The binder covered one face of a helical stretch in its target, a DUF1127 domain-containing protein from Roseobacteraceae. One end of this surface was largely nonpolar, with alanines lying among tryptophan, methionine and valine side chains. The other end mixed aromatic rings with positively charged arginines.

Target sequence: MAYVSETPRVAGGFTPAWFSAMVEAYRIVRIRREAYRRTFNELSAMNDKELADIGLSSLMVRDIARQAAAMAA

Starting minibinder, 90 residues: NKMIEILDKLIEKVESGASEEEIVDLANELQEEVDEALEEAWEEDDEDAEAVLEISLLLTAATVYLIKNGFHADAINTLKLIKKLVEKNQ

Folding the sequences together gives this model.
């Protein structure tokens, strides 16, 4: 590559910090999405009787998945 | 639109030099709003909205990181990108 730009630090949107932020954000977002989806799918696969055995109802599934995602990150 | 309201407030506060604590609290509020909308889109099988909201969530999380590490110009640029995405997909 004959003119690959050096890493400019003064102005613009190409700072190493911006790329570091995107990498870290991707890691966090992936962890949260995986936790939400796993919990939602596991609880949604249970019938009402199975949920009641662990103290839950189908109305709680989304809130619990949301909590699991928040705790995972 | 609540997301747009929060985005406008965030851009203004970062540009005006508000405290990091105040800016981070508002950015976390934005992240909660985007995450909630993403969960709804996923549950409703709205693939187009989900794709946009996944990108918006990523950029919101990046904004929090940038603010906490003192990179305010990058944060403002990232917030403006989120606003364009949200406005385009209303």
């Amino acid at each position: 590559m004959a003119y690959v730009s050096e890493t400019p630090r003064v102005a613009g949107g190409f700072t190493p910090a911006w790329f570091s932020a995107m990498v870290e954000a991707y890691r966090i977002v992936r962890i949260r999405r995986e936790a939400y989806r796993r919990t939602f799918n596991e609880l949604s696969a249970m019938n009402d009787k199975e949920l009641a055995d662990i103290g839950l109802s189908s109305l709680m599934v989304r809130d619990i998945a949301r909590q699991a995602a928040a705790m995972a990150a | 639109n609540k997301m747009i309201e929060i985005l406008d407030k965030l851009i203004e506060k970062v540009e005006s030099g508000a405290s990091e604590e105040e800016i981070v609290d508002l950015a976390n509020e934005l992240q909660e709003e985007v995450d909630e909308a993403l969960e709804e889109a996923w549950e409703e099988d709205d693939e187009d909205a989900e794709a946009v909201l996944e990108i918006s969530l990523l950029l919101t999380a990046a904004t929090v990181y940038l603010i906490k590490n003192g990179f305010h110009a990058d944060a403002i640029n990232t917030l403006k990108l989120i606003k364009k995405l949200v406005e385009k997909n209303q």

At the start, binder helix 3 lay along the target from W18 to R33, while helix 2 faced the arginine-rich region around target Y36 and F40. A binder loop and helix 4 met target T15, A17 and W18. All structures and binding outcomes here were predicted by computer, not measured. Each variant was built from and compared with the reference, meaning the best design up to that point.

## Variant 1: D35W+L66V

With D35W+L66V in place, predicted binding was far weaker than for the reference, the starting design. Binder D35 in helix 2 had formed a salt bridge with target R32, and L66 in helix 3 had rested against target W18 and A21. Losing the charge or shortening the nonpolar side chain could each have mattered, but the variant could not be placed reliably on the target.

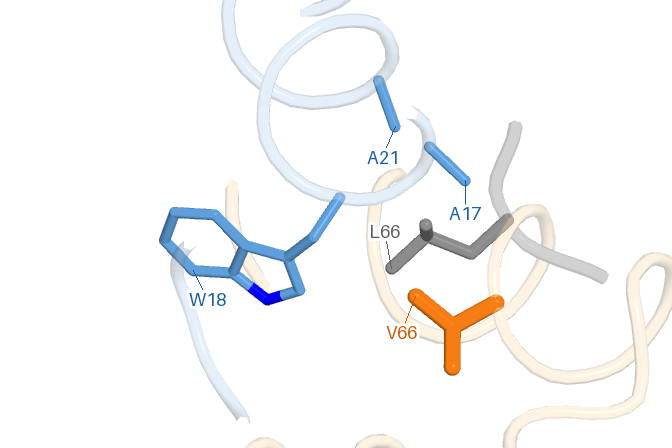
Binder L66V near target A17, W18 and A21, with the old side chain gray, the new one orange and target residues blue. In every panel, a dashed line is a polar contact in that particular model; the text goes by what most predictions agree on, which may be fewer bonds.

## Variant 2: E40D+L57R

In the model, E40D+L57R rendered the binder less sticky toward the target. In helix 2, D40 gained a salt bridge with target R62, where E40 had no steady partner. In helix 3, R57 kept leucine's contact with target V29 but brought a positive charge close to target R32. Repulsion may have outweighed the new bridge, although the binder also shifted and rearranged other contacts.

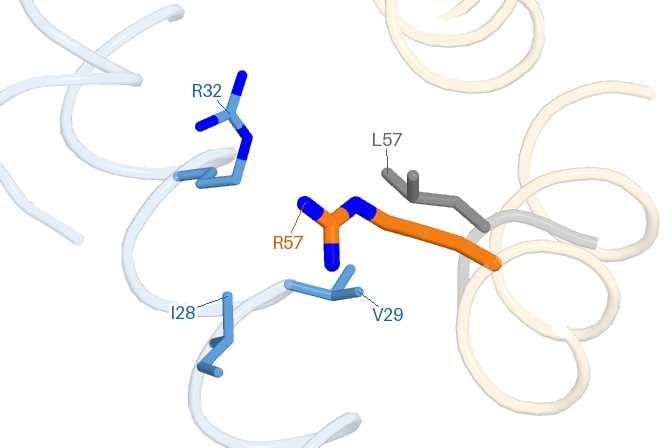
Binder L57R with target I28, V29 and R32.

## Variant 3: F71W

Carrying F71W, the binder was expected to bind far more weakly than the reference. F71, in a binder loop, had leaned on target A17. No dependable arrangement emerged for the variant, so it is only an inference that tryptophan's larger ring system did not fit there.

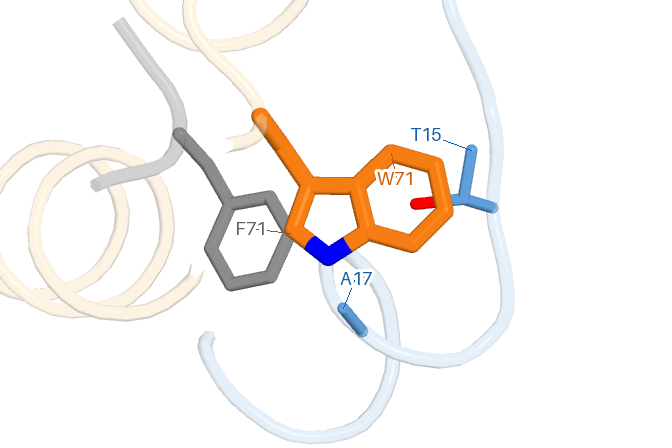
Binder F71W beside target T15 and A17.

## Variant 4: D74M

D74M made computed binding far weaker. D74 in binder helix 4 had hydrogen-bonded to target T15 and touched both T15 and W18. Methionine's position was uncertain, but it lacks aspartate's carboxylate, which suggests that a short polar side chain suited this edge of the site.

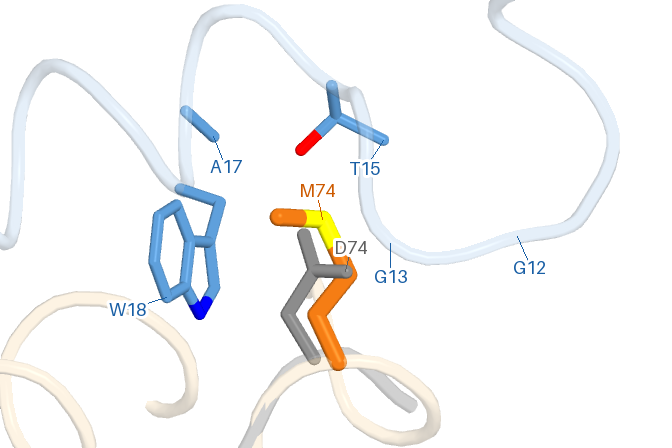
Binder D74M, laid onto the reference pose, with target T15, A17 and W18.

## Variant 5: L57I+Y65R

The predicted effect of L57I+Y65R on binding was strongly negative. In binder helix 3, L57 had contacted target V29, and Y65 had covered target S20, A21 and E24. Arginine might in principle pair with that glutamate, but no trustworthy complex was obtained, and the loss could not be assigned to either replacement.

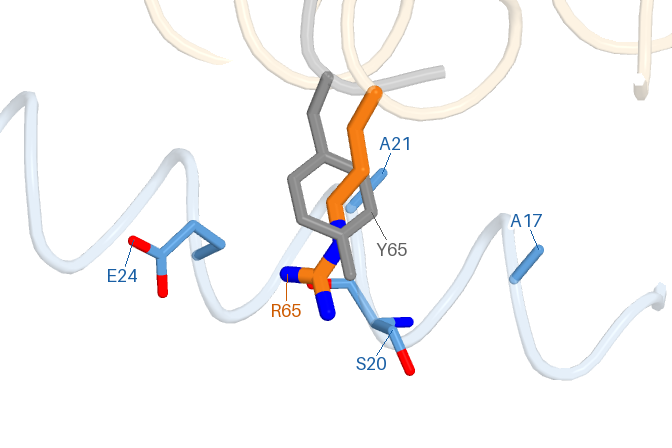
Binder Y65R, laid onto the reference pose, with target S20, A21 and E24.

## Variant 6: L57F+F71Y

With L57F+F71Y in place, modelled binding fell far below that of the reference. Both replacements enlarged binder side chains that had met small nonpolar partners, target V29 for L57 and target A17 for F71. Crowding was plausible, as with F71W, though the new contacts were unresolved.

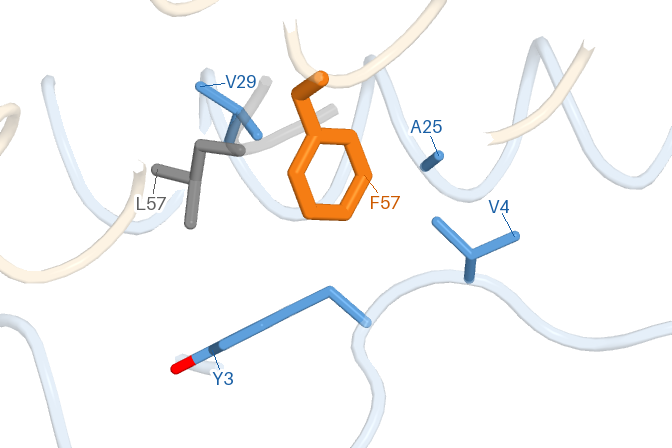
Binder L57F with target Y3, V4, A25 and V29.

## Variant 7: E40Q+A61I

E40Q+A61I left the binder less sticky in the prediction. Binder E40 had made no lasting target contact, whereas A61 in helix 3 had sat against target A25. Isoleucine branches close to the backbone and may have been an awkward shape there. However, the variant's placement was uncertain, and E40Q also removed a negative charge near the target's arginines.

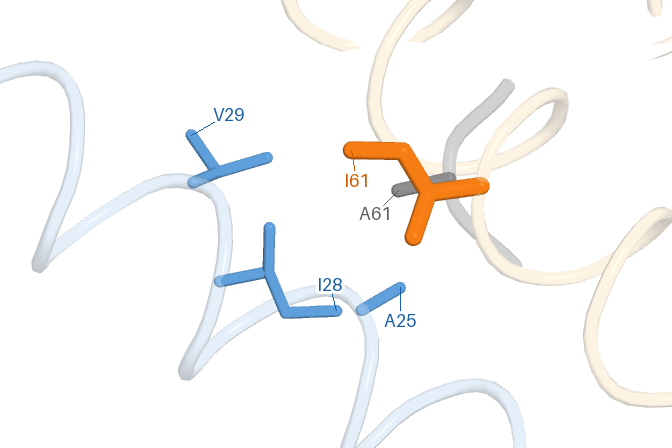
Binder A61I facing target A25, I28 and V29.

## Variant 8: E40D+E43W

Carrying E40D+E43W, the design was predicted to be a far weaker binder than the reference. Unlike E40, binder E43 in helix 2 had been closely engaged, hydrogen-bonding to target Y36, touching F40 and forming a salt bridge with R62. Tryptophan cannot supply that charge pairing, a likely cost, although there was no reliable structure to confirm it.

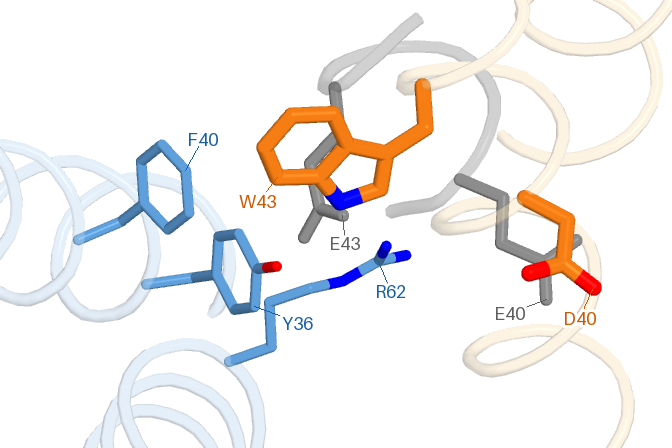
Binder E40D+E43W with target Y36, F40 and R62.

## Variant 9: W42A+L59K

W42A+L59K made predicted binding much weaker. W42 in binder helix 2 had spread across target Y36, R37 and F40, and L59 in helix 3 had met target M22. The model settled on no convincing complex. Removing a broad ring and putting a charge beside methionine could both have spoiled nonpolar packing.

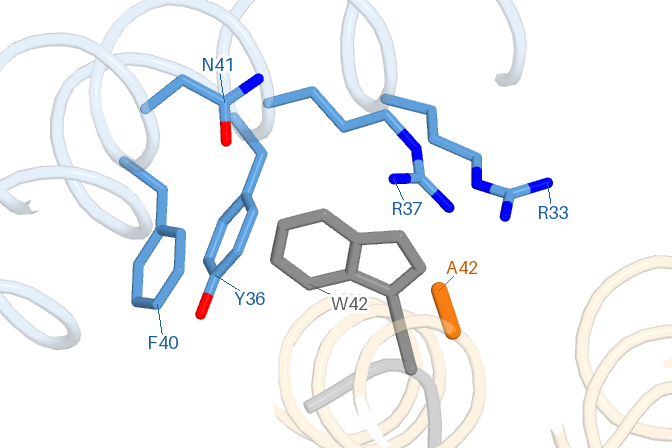
Binder W42A with target Y36, R37, F40 and N41.

## Variant 10: Y65L

The computed effect of Y65L on binding was positive, and this variant became the reference. Leucine in binder helix 3 kept tyrosine's contacts with target A21 and E24 but exchanged S20 for A25. Binder A62 also gained contact with target M22. A smaller aliphatic side chain apparently let the helices sit together more snugly.

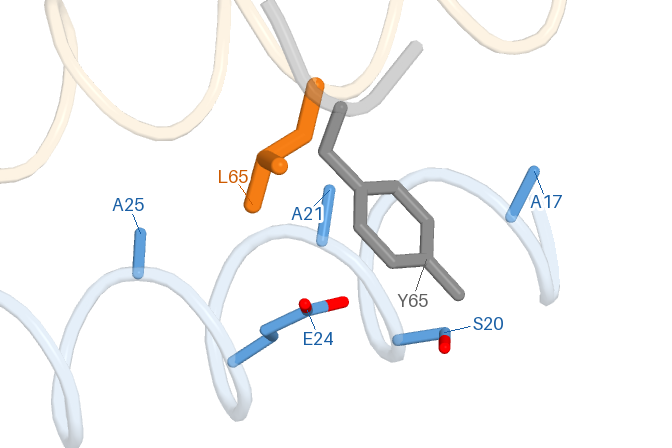
Binder Y65L with target S20, A21, E24 and A25.

## Variant 11: W42D+F71V

With W42D+F71V in place, predicted binding was weaker than for the new reference. Binder W42 had covered target Y36, R37, F40 and N41, but D42 held no steady contact, and neighboring E43 lost its hold on target Y36 and F40. In the loop, V71 only grazed target T15 and A17, where F71 had rested on A17. Both smaller side chains probably gave up useful packing.

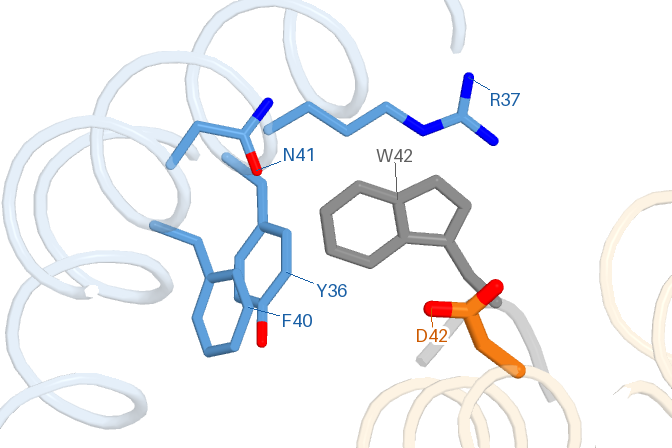
Binder W42D with target Y36, R37, F40 and N41.

## Variant 12: D35E+L58I

D35E+L58I rendered the binder stickier in the model, and both replacements were carried forward. In the reference, binder D35 had only brushed target R32, whereas the longer E35 formed a salt bridge with it. In helix 3, I58 kept leucine's contacts with target A25 and Y26 and traded M22 for V29. Better reach, better fit or both may have offset the loss of binder E43's hydrogen bond to target Y36 and L57's contact with target R33.

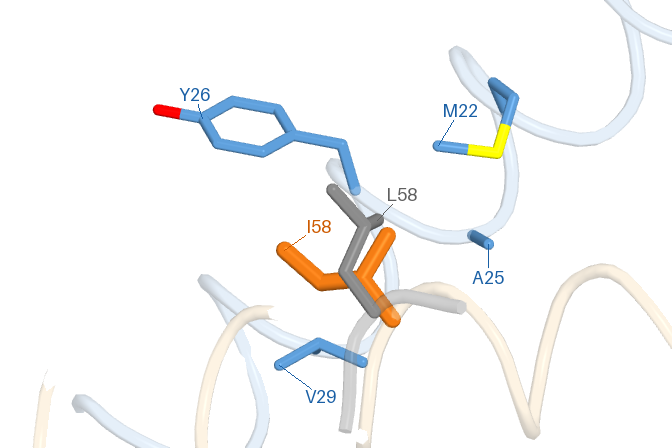
Binder L58I with target M22, A25, Y26 and V29.

## Variant 13: E43K+I58V

Carrying E43K+I58V, the binder was expected to bind more weakly than the reference. Binder E43 had touched target F40 and paired with R62, while K43 set a like charge beside that arginine. V58 retained isoleucine's contacts with target A25, Y26 and V29. Charge reversal was therefore the likelier cause, though it was not tested alone.

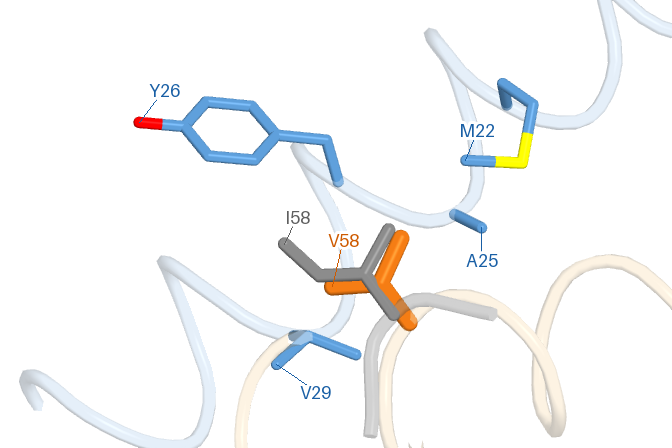
Binder I58V with target M22, A25, Y26 and V29.

## Variant 14: A61F+L65I

A61F+L65I made predicted binding stronger, and the pair joined the reference. Binder A61 had reached only target A25, but F61 extended over A25, I28, V29 and R32. I65 kept leucine's partners, target A21, E24 and A25, and binder E43 regained its hydrogen bond to target Y36. The ring's wider coverage of nonpolar surface offered a plausible explanation, but the two contributions were not separated.

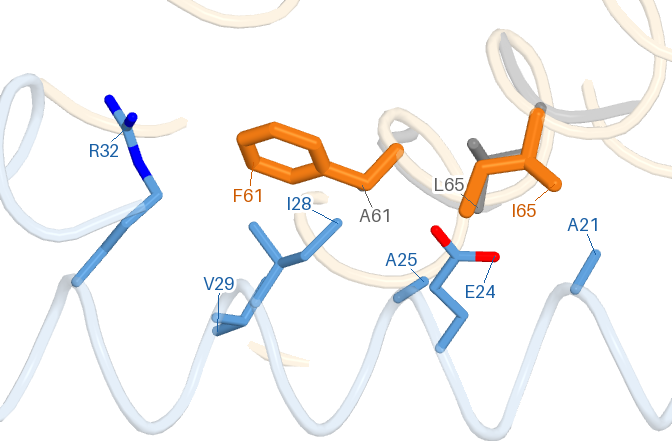
Binder A61F+L65I with target A21, E24, A25, I28, V29 and R32.

## Variant 15: I58W+T78L

The modelled effect of I58W+T78L on binding was strongly negative. In this reference, binder I58 had nestled among target M22, A25, Y26 and V29, and T78 in helix 4 had hydrogen-bonded to target W18. Tryptophan may have overfilled the first site, and leucine's side chain cannot form that bond. The variant's own contacts were too uncertain to interpret.

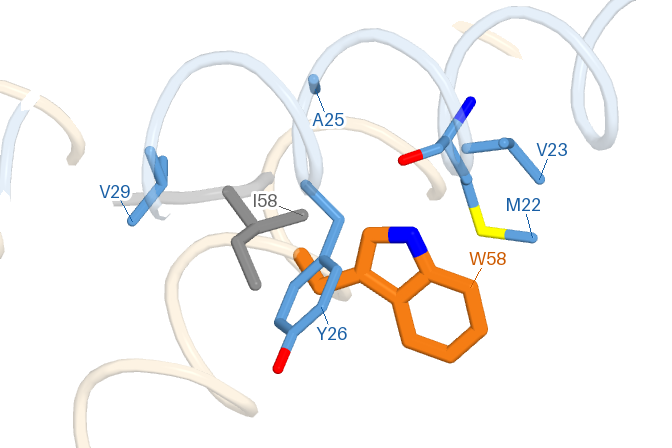
Binder I58W with target M22, V23, A25, Y26 and V29.

## Variant 16: E39D

With E39D in place, predicted binding was about the same as for the reference, which was retained. In helix 2, D39 preserved glutamate's packing against target Y36 and R66 and its salt bridge with R66. It added a bridge to target R33, while binder E50 lost its own bridge to that arginine. These changes may have roughly cancelled.

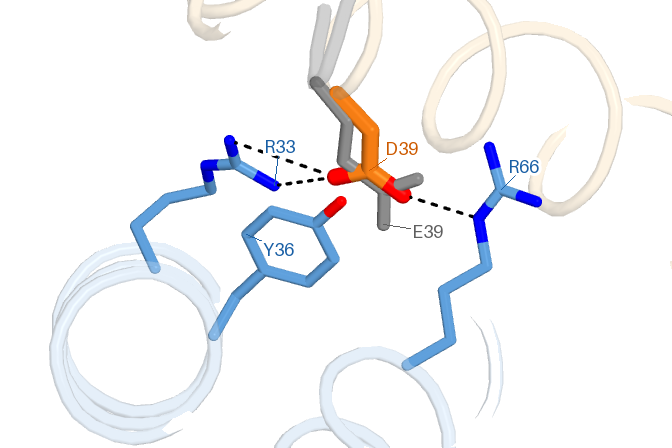
Binder E39D with target R33, Y36 and R66.

## Variant 17: E43K+I58T

E43K+I58T rendered the binder less sticky in the prediction. Binder K43 lost glutamate's bonds to target Y36 and R62 and scarcely reached F40. The smaller, polar T58 still met target A25 and Y26, but no longer M22 or V29. Losses in either region could have contributed.

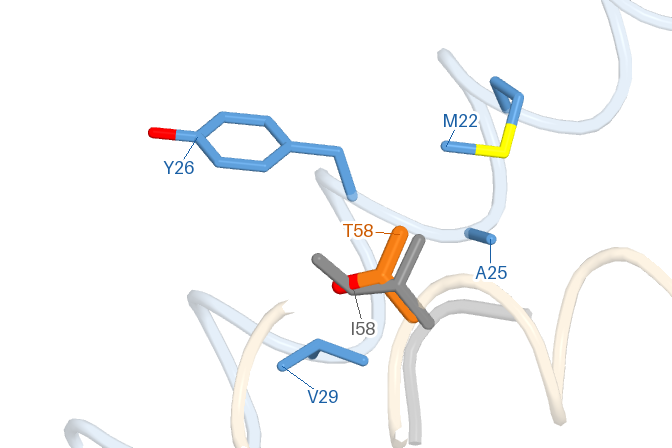
Binder I58T with target M22, A25, Y26 and V29.

## What the predictions favored

The best design was variant 14, which differed from the start by D35E+L58I+A61F+Y65I and was predicted to bind far more strongly.

Final sequence: NKMIEILDKLIEKVESGASEEEIVDLANELQEEVEEALEEAWEEDDEDAEAVLEISLILTFATVILIKNGFHADAINTLKLIKKLVEKNQ

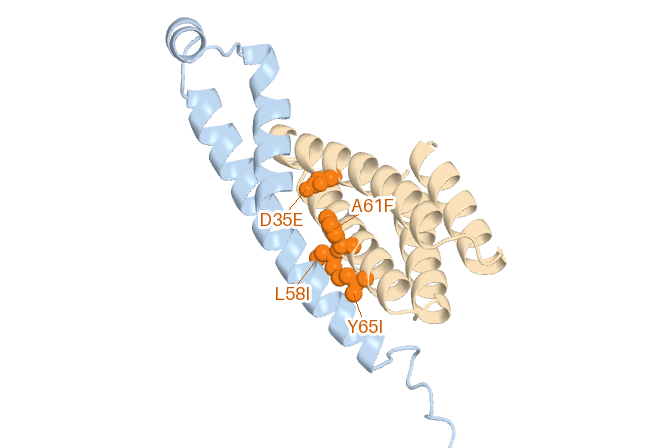
The whole final complex, with the target pale blue, the binder pale orange and side chains that differ from the start as orange spheres.

Along the target's nonpolar stretch, the predictions favored closely fitted hydrophobic side chains on binder helix 3: isoleucine at 58, phenylalanine at 61, and leucine or isoleucine at 65, with leucines retained at 57, 59 and 66. Of the replacements carried forward, only Y65L was tested alone. At the nearby edge, binder F71 against target A17 and binder D74 against target T15 were best left unchanged, and T78 supplied a hydrogen bond to target W18.

At the arginine-rich end, the predictions favored the broad ring of binder W42 surrounded by acidic side chains. Binder E35 paired with target R32, either acid at 39 with target R66, E43 with target R62, and E50 and E54 with target R33. The changes to avoid, judged mostly from paired replacements, were positive charge at binder positions 43, 57, 59 or 65, a small residue at 42, and tryptophan at 35, 43, 58 or 71.